Antibody Fv variants against a mycobacterial OmdA domain protein

The starting design is an antibody Fv that sits across a loop and its flanking helices on an OmdA domain containing protein from Mycobacteriaceae. All structures and binding effects described here are computed, not measured.

Target sequence: MTEREVLDVRAPEHWEQWLEANHDTASDVWVRLFNKAAGDVPLGYGEAVEIALCFGWIDSLARGYDEVSRIQRFSPRTPKSAWSKSNVDRVTRLIESGRMRPQGLRHVDAAKAEGRWPPIQADGGTP

Starting design: VH: QVQLQESGPGLVKPSQTLSLTCSFSGFSASEFGVRVGWIRQPSGKGLEWLAYILSNDNKLYNPSLKSRLTISKDTSKNQVSLKITSVTAADTAVYFCARANGRRIVYWGQGTLVTVSS VL: DIQMTQSTSSLSASVGDRVTITCRASQRLGEYLAWYQQKPGKAVKLLIYYVFRLRSGVPSRFSGSGSGTDYTLTISSLQQEDFATYFCQQLKSTPTTFGQGTKLEIK

In silico complex, binder last:
């Protein structure tokens, strides 16, 4: 992986601006996220996930990058993408606060139309 | 219940500074995604957005007026204030306090008229 | 800045009529458009956001549509309380801007 494949954002606003410009044309992006050893955490994982969800994007793979950071892959949700409880909770708060964008709302609409919002817990799926 | 109430001077002389205060209840300006700000409407004309202060204290200003505007927040009093310097007759308008959830304006105050006249 | 144009400044209608109000943007907005209702002496009300999504508590007789640069607000059967001024707002870019308004009056 080259440095040009990794998005090095300096603030949550930079991540949001990238998504604003690229969410409907890009297939994915890798975002550099810092751990506590870096001292300064300009964009936290939870915040990065929340911003992505506003645009209908989700996190997936993570890889080590260096001793103070990792890279996190983000990509658009597909119609087959599942809704985890944590992401349902995040999206519910984002809807209530008005932060959800039209793109993210379309995925929620689809889930509601299919009877998957809120998701029904499966008996065989509980630990 | 969310409520917003504007207060202002009613009458301001040209070249002076216009000061407005929005007192609100039913929410905190620090709540996630909340923006509190100001929109004005000159008589018989359209609405003009002036400024927002965001929950993280970041400020957004209308670029055409930015040099004359200052928005501030007092979280202990649940108040947001706007100052407009060097006013002219063009600043005569009804001034609305507003709360936005993200980009959409969900709650508006009833507005306060400010007249700029000698 | 994105200019918002409501070409009709005033519209006369009767209770029960179907009414449409139009709004045009100087640039493409996608879904970044909202509609507001304003009555003298009362707080402005958000009706619709992101083109077609009704705010909670807004009657279903209100609907929105459009894409690109051309948008409409429709009231399917006008009620007495619907006589007001209606504004569109673009939500796409800073500064957020509004149409000049369309006043809906009793015929």
């Amino acid at each position: 992986m080259t440095e040009r494949e990794v998005l090095d954002v300096r603030a949550p606003e930079h991540w949001e601006q990238w998504l604003e410009a690229n969410h409907d044309t890009a297939s994915d992006v890798w975002v550099r996220l810092f751990n506590k050893a870096a001292g300064d955490v300009p964009l936290g994982y939870g915040e990065a996930v929340e911003i992505a969800l506003c645009f209908g994007w989700i996190d997936s793979l993570a890889r080590g990058y260096d001793e103070v950071s990792r890279i996190q892959r983000f990509s658009p949700r597909t119609p087959k993408s599942a809704w985890s409880k944590s992401n349902v909770d995040r999206v519910t708060r984002l809807i209530e606060s008005g932060r959800m964008r039209p793109q993210g709302l379309r995925h929620v609409d689809a889930a509601k139309a299919e009877g998957r919002w809120p998701p029904i817990q499966a008996d065989g799926g509980t630990p | 219940q969310v409520q917003l109430q504007e207060s202002g001077p009613g009458l301001v002389k040209p070249s002076q500074t216009l000061s407005l205060t929005c007192s609100f209840s039913g929410f905190s300006a620090s709540e996630f995604g909340v923006r509190v700000g100001w929109i004005r409407q000159p008589s018989g004309k359209g609405l003009e957005w002036l400024a927002y202060i965001l929950s993280n204290d970041n400020k957004l200003y209308n670029p055409s007026l930015k040099s004359r505007l200052t928005i501030s927040k007092d979280t202990s009093k649940n108040q947001v204030s706007l100052k407009i310097t060097s006013v002219t007759a063009a600043d005569t308008a009804v001034y609305f306090c507003a709360r936005a959830n993200g980009r959409r304006i969900v709650y508006w105050g009833q507005g306060t008229l400010v007249t700029v006249s000698s | 800045d994105i200019q918002m144009t409501q070409s009709t400044s005033s519209l006369s209608a009767s209770v029960g009529d179907r009414v449409t109000i139009t709004c045009r943007a100087s640039q493409r907005l996608g879904e970044y458009l909202a509609w507001y209702q304003q009555k003298p002496g009362k707080a402005v009300k958000l009706l619709i956001y992101y083109v077609f999504r009704l705010r909670s508590g807004v009657p279903s007789r209100f609907s929105g549509s459009g894409s690109g640069t051309d948008y409409t607000l429709t009231i399917s059967s006008l009620q007495q309380e619907d006589f007001a001024t209606y504004f569109c707002q673009q939500l796409k870019s800073t500064p957020t801007t509004f149409g000049q308004g369309t006043k809906l009056e009793i015929k």

Numbering is sequential along each chain. Heavy-chain Phe32, Asn101 and Gly102 gather around target Ser97. Light-chain Tyr32 and Tyr50 lie against target Pro102, while light-chain Glu31 and Arg53 form salt bridges with target Arg106 and Asp109, respectively.

The first mutant combines heavy-chain Phe32→Glu and Gly102→Lys with light-chain Tyr32→Ser. The phenylalanine touches target Leu94, Ser97 and Arg99, while the glycine and tyrosine hydrogen-bond to target Ser97 and Arg101, respectively. Binding is predicted to weaken greatly. No reliable pose emerges, perhaps because two aromatic contacts disappear together.

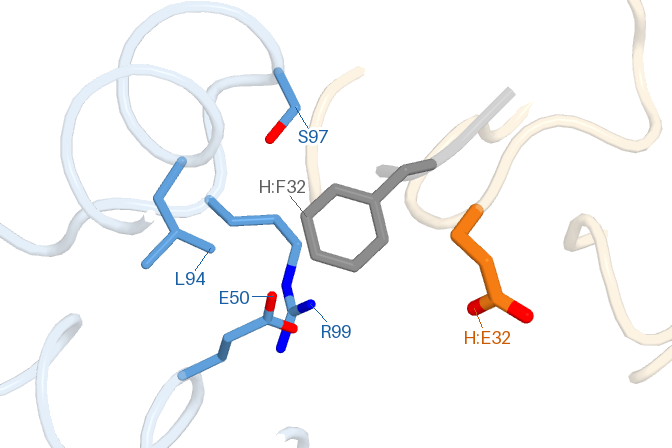
Heavy-chain Phe32→Glu is overlaid on the starting pose, with the old side chain gray, the new one orange, and target residues including Leu94, Ser97 and Arg99 blue. These views use one predicted model apiece and draw its polar contacts as dashes; only those that persist from model to model count as bonds in the text.

Again from the start, the next mutant carries heavy-chain Phe32→Tyr, Asn101→Thr and Val106→Leu. The phenylalanine and asparagine touch target Ser97; the valine has no stable contact. This mutant is more likely to bind, by the model, and becomes the best design so far. The pose shifts, setting Tyr32 against target Pro12, Glu13, Glu16, Ile51 and Arg99, with a hydrogen bond to Glu16. Thr101 hydrogen-bonds to the backbone of target Ser97, which Leu106 also touches. Reaching this additional helical surface may outweigh the hydrogen bonds lost elsewhere.

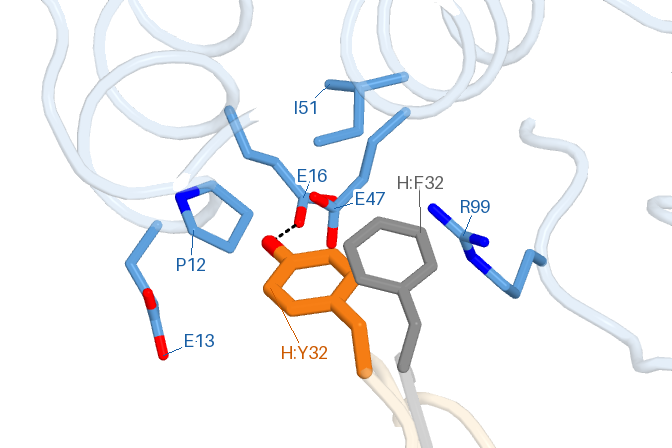
Heavy-chain Phe32→Tyr is shown in the new pose beside target Pro12, Glu13, Glu16 and Ile51.

Light-chain Glu31→Asp and Tyr49→Leu alter the partner of target Arg106 and a framework residue that grazes target Ile95 and Leu105. The pair is predicted to weaken binding. Asp31 keeps the salt bridge, whereas Leu49 loses contact, so reduced peripheral packing may contribute.

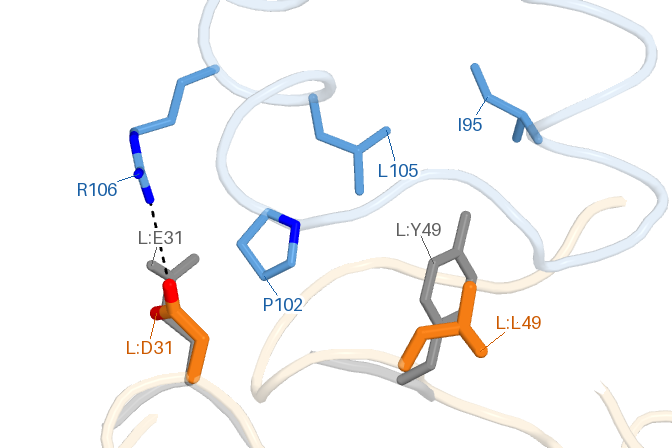
Light-chain Glu31→Asp and Tyr49→Leu appear with target Ile95, Pro102, Leu105 and Arg106.

Heavy-chain Tyr32→Phe and Arg104→Gln replace residues that hydrogen-bond to target Glu16 and the target Gly98 backbone. Predicted binding is essentially unchanged, and neither mutation is kept. Both bonds disappear, but Phe32 preserves the ring's packing, and a new salt bridge from heavy-chain Arg103 to target Glu20 may compensate.

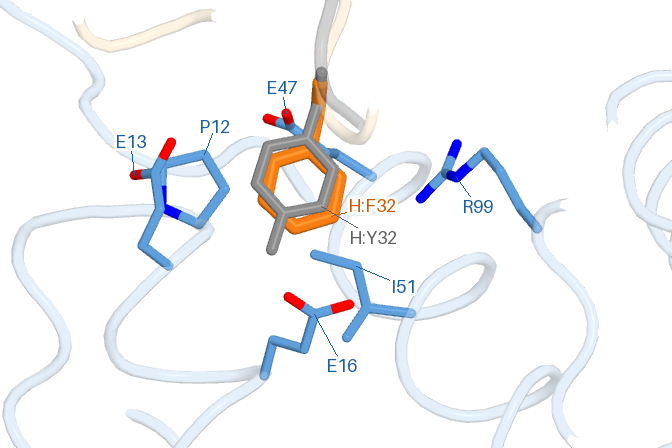
Heavy-chain Tyr32→Phe appears with target Pro12, Glu16 and Ile51.

Heavy-chain Arg99→Asn and Arg103→Asn replace one arginine that brushes target Ser97 and another without a stable partner. The mutations are predicted to strengthen binding and are carried forward. Neither asparagine makes a lasting contact, but heavy-chain Asn56 now meets target Glu13, and light-chain Tyr50 hydrogen-bonds to the target Met100 backbone. Less positive charge near the target loop's arginines is a possible reason.

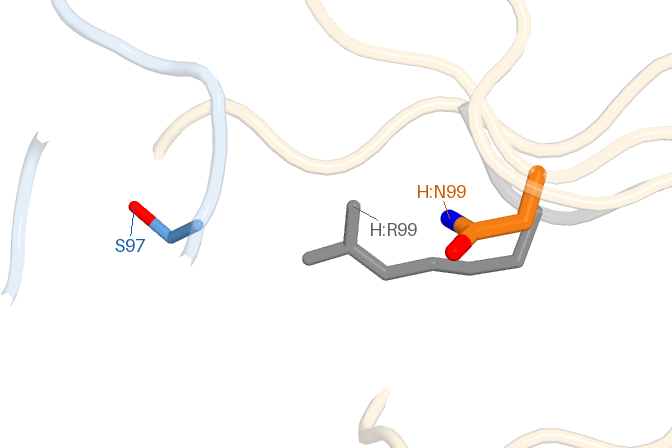
Heavy-chain Arg99→Asn is shown beside target Ser97.

Next come heavy-chain Gly102→Lys, at a position now out of contact, and Arg104→Met, which replaces a hydrogen-bond donor to target Gly98. By the model, this mutant is more likely to bind, making it the best design so far. Met104 rests on target Gly98, and light-chain Arg55 gains a hydrogen bond to the target Glu96 backbone. An uncharged, flexible methionine may suit the loop better. Lys102 lies near the like-charged target Arg101, which does not explain a gain.

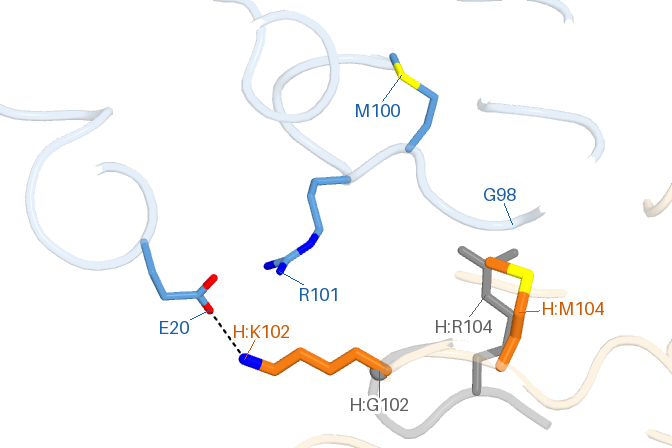
Heavy-chain Arg104→Met and Gly102→Lys appear with target Glu20, Gly98, Met100 and Arg101.

Heavy-chain Thr101→Asn and Lys102→Phe accompany light-chain Thr94→Ser. Thr101 now hydrogen-bonds to the target Gly98 backbone, Lys102 neighbors target Arg101, and Thr94 has no stable contact. Predicted binding weakens. Asn101 touches the loop without that bond, and light-chain Tyr50 and Arg55 lose their hydrogen bonds too, suggesting a poorer fit along the target backbone.

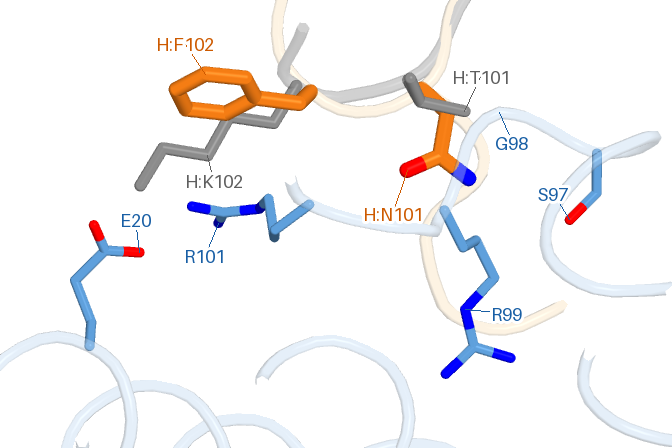
Heavy-chain Thr101→Asn and Lys102→Phe appear with target Gly98, Arg99 and Arg101.

Heavy-chain Ser30→Asp, Arg35→Gly and Asn99→Arg change residues with no persistent target contact. The mutant is about as likely to bind, by the model, and is set aside. The replacements also stay clear of the target, and contacts gained by their neighbors bring no evident benefit.

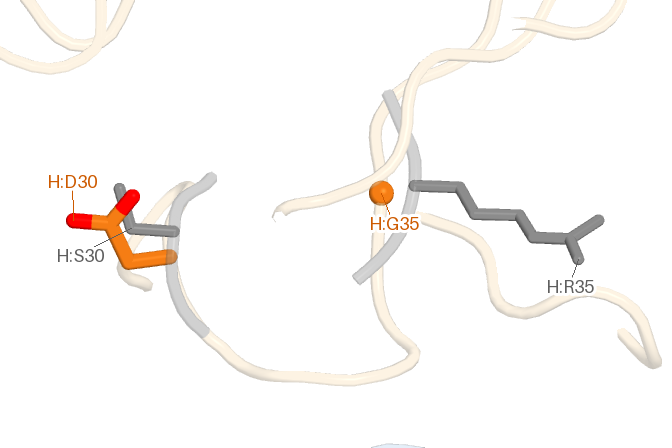
Heavy-chain Ser30→Asp and Arg35→Gly are shown with no target residue close enough to draw.

Another mutant joins heavy-chain Tyr32→Thr and Asn103→Arg with light-chain Tyr32→Ile. The original residues respectively cover the patch around target Pro12, graze target Arg101 and touch target Pro102. The combination is predicted to weaken binding sharply. Thr32 only skims the target, Ile32 loses contact, and Arg103 approaches the like-charged target Arg101. Lost aromatic packing and repulsion could both contribute.

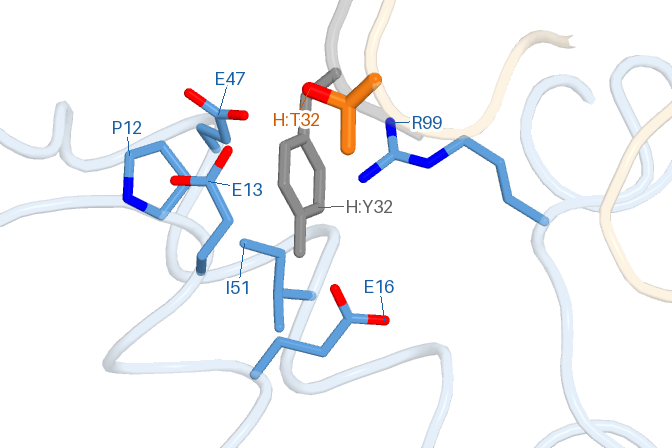
Heavy-chain Tyr32→Thr appears with target Pro12, Glu16, Glu47 and Arg99.

Heavy-chain Lys102→Met and Met104→Thr alter the residues beside target Arg101 and Gly98. The model rates this mutant less likely to bind. Met102 settles against target Arg101, but Thr104 makes no lasting contact, possibly because it is too short to reach the loop.

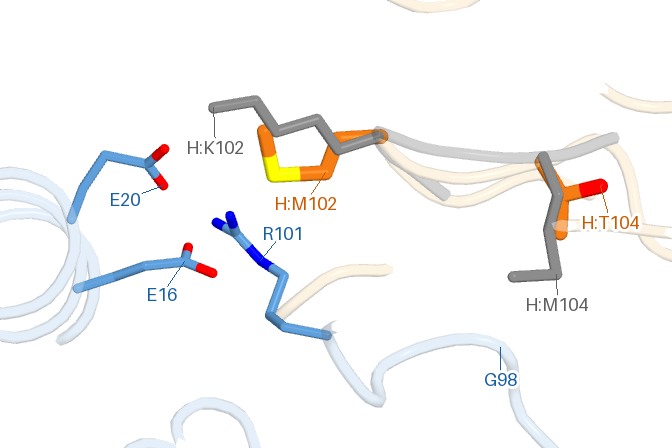
Heavy-chain Lys102→Met and Met104→Thr appear with target Glu20, Gly98 and Arg101.

Heavy-chain Tyr32→Phe and Asn103→Trp replace the hydrogen-bond partner of target Glu16 and a residue brushing target Arg101. Predicted binding holds about level, and the best design so far stands. Phe32 retains the ring's packing, while Trp103 lies against target Arg99 and Arg101. As before, the tyrosine hydroxyl appears dispensable, although new contacts could mask its loss.

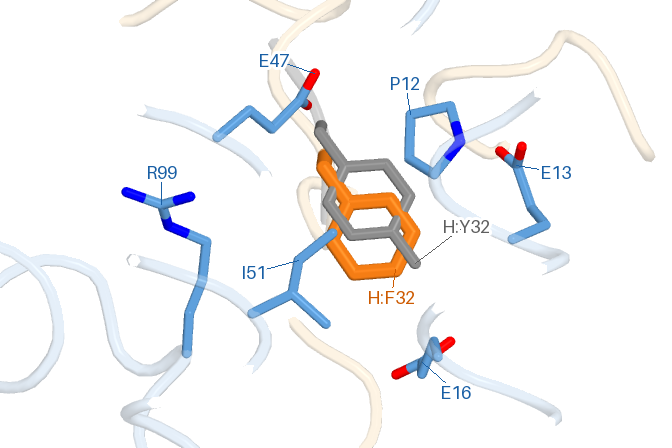
Heavy-chain Tyr32→Phe is shown among target Glu13, Glu16, Ile51 and Arg99.

Heavy-chain Asn56→Gly is paired with light-chain Tyr50→Arg. The asparagine hydrogen-bonds to target Glu13; the tyrosine bonds to the target Met100 backbone and touches target Arg101, Pro102 and Leu105. This mutant is far less likely to bind, by the model, and its placement is uncertain. Glycine cannot supply the side-chain bond, and arginine probably fits poorly on a partly nonpolar, positively charged surface.

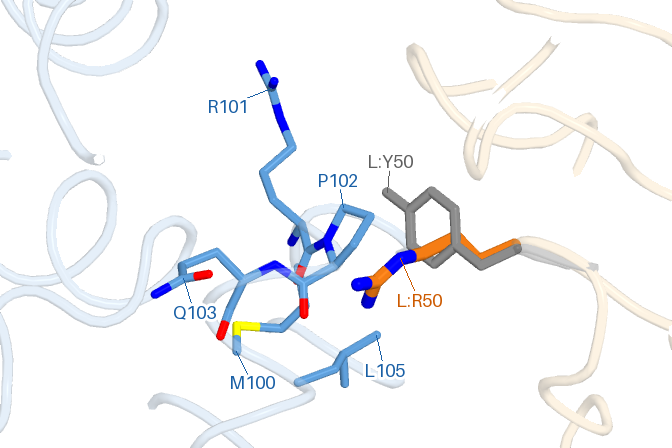
Light-chain Tyr50→Arg is overlaid on the earlier pose beside target Met100, Arg101, Pro102 and Leu105.

Heavy-chain Tyr32→Phe and Met104→Arg change the ring against target Glu16 and the side chain resting on target Gly98. A large weakening of binding is predicted. Both replacements keep their packing, and Arg104 adds a hydrogen bond to the target Met100 backbone, so the contacts explain little, although light-chain Arg55 loses its bond. Since phenylalanine is tolerated in other mutants, the added positive charge is the likelier cause.

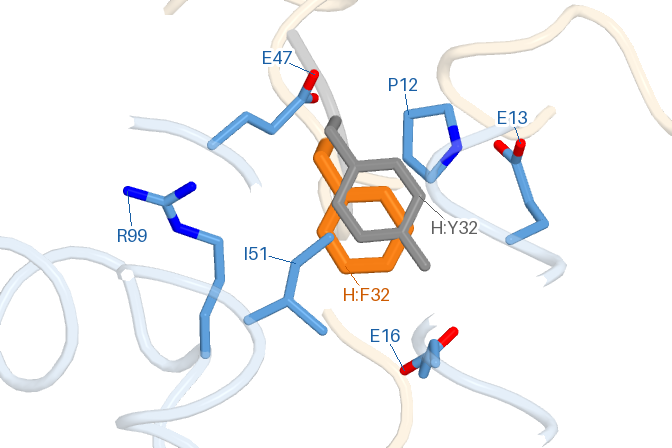
Heavy-chain Tyr32→Phe is drawn with target Pro12, Glu16, Ile51 and Arg99.

Heavy-chain Lys102→Glu and Asn103→Ser replace two neighbors of target Arg101. They are predicted to weaken binding greatly, leaving no dependable pose. Although glutamate might complement that arginine, target Glu16 and Glu20 are also nearby and may repel it.

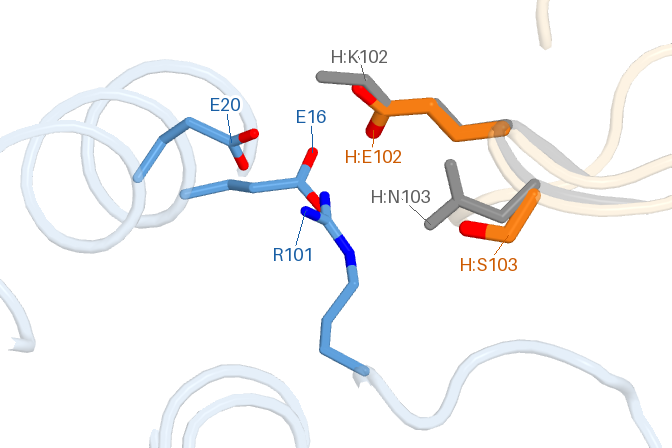
Heavy-chain Lys102→Glu and Asn103→Ser are overlaid on the earlier pose near target Glu16, Glu20 and Arg101.

Light-chain Tyr32→Ala and Arg53→Ala replace the ring on target Pro102 and the arginine that touches target Leu105 and pairs with target Asp109. By the model, binding becomes much less likely. Neither alanine holds a contact, so the lost packing and salt bridge are plausible causes.

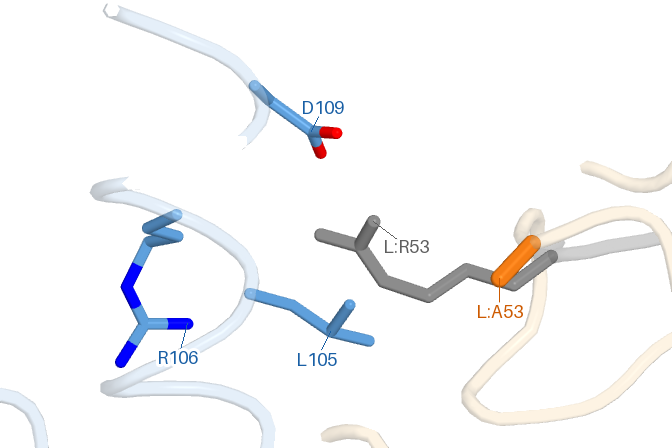
Light-chain Arg53→Ala appears with target Leu105, Arg106 and Asp109.

Light-chain Glu31→Arg and Tyr32→Phe alter two residues lying against target Pro102. The mutant is predicted to bind far more weakly and cannot be placed with confidence. Repulsion from target Arg106 may contribute, but its effect cannot be separated from loss of the hydroxyl.

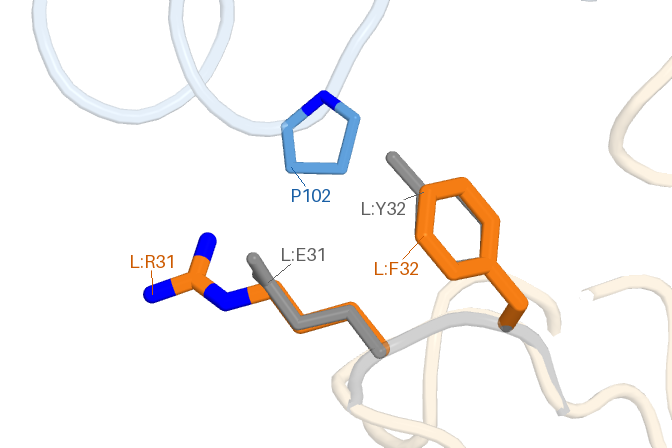
Light-chain Glu31→Arg and Tyr32→Phe are overlaid on the earlier pose beside target Pro102.

The best design overall carries heavy-chain Phe32→Tyr, Arg99→Asn, Asn101→Thr, Gly102→Lys, Arg103→Asn, Arg104→Met and Val106→Leu, with the light chain unchanged. It is far more likely to bind than the start, by the model.

Final design: VH: QVQLQESGPGLVKPSQTLSLTCSFSGFSASEYGVRVGWIRQPSGKGLEWLAYILSNDNKLYNPSLKSRLTISKDTSKNQVSLKITSVTAADTAVYFCANATKNMILYWGQGTLVTVSS VL: DIQMTQSTSSLSASVGDRVTITCRASQRLGEYLAWYQQKPGKAVKLLIYYVFRLRSGVPSRFSGSGSGTDYTLTISSLQQEDFATYFCQQLKSTPTTFGQGTKLEIK

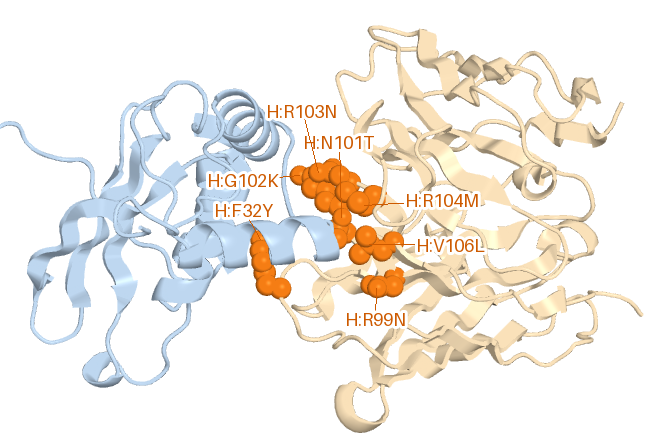
The final complex shows the target in pale blue, the binder in pale orange, and side chains that differ from the start as orange spheres.

Because every mutant combines mutations, preferences at single positions remain inferences. The predictions favor an aromatic ring at heavy-chain position 32 against target Pro12, Glu13, Glu16 and Ile51, supported by hydrogen bonding from heavy-chain Asn56. Along target Ser97 and Gly98, they favor uncharged heavy-chain residues: threonine at 101 for backbone hydrogen bonding, and methionine at 104 and leucine at 106 for packing. Lysine is preferred at heavy-chain 102. On the light chain, they favor tyrosines at 32 and 50 around target Pro102, glutamate at 31, and arginine at 53 opposite target Asp109. They disfavor removing the aromatic rings, placing glutamate at heavy-chain 102, and placing arginine at heavy-chain 103 or 104 or light-chain 31 or 50.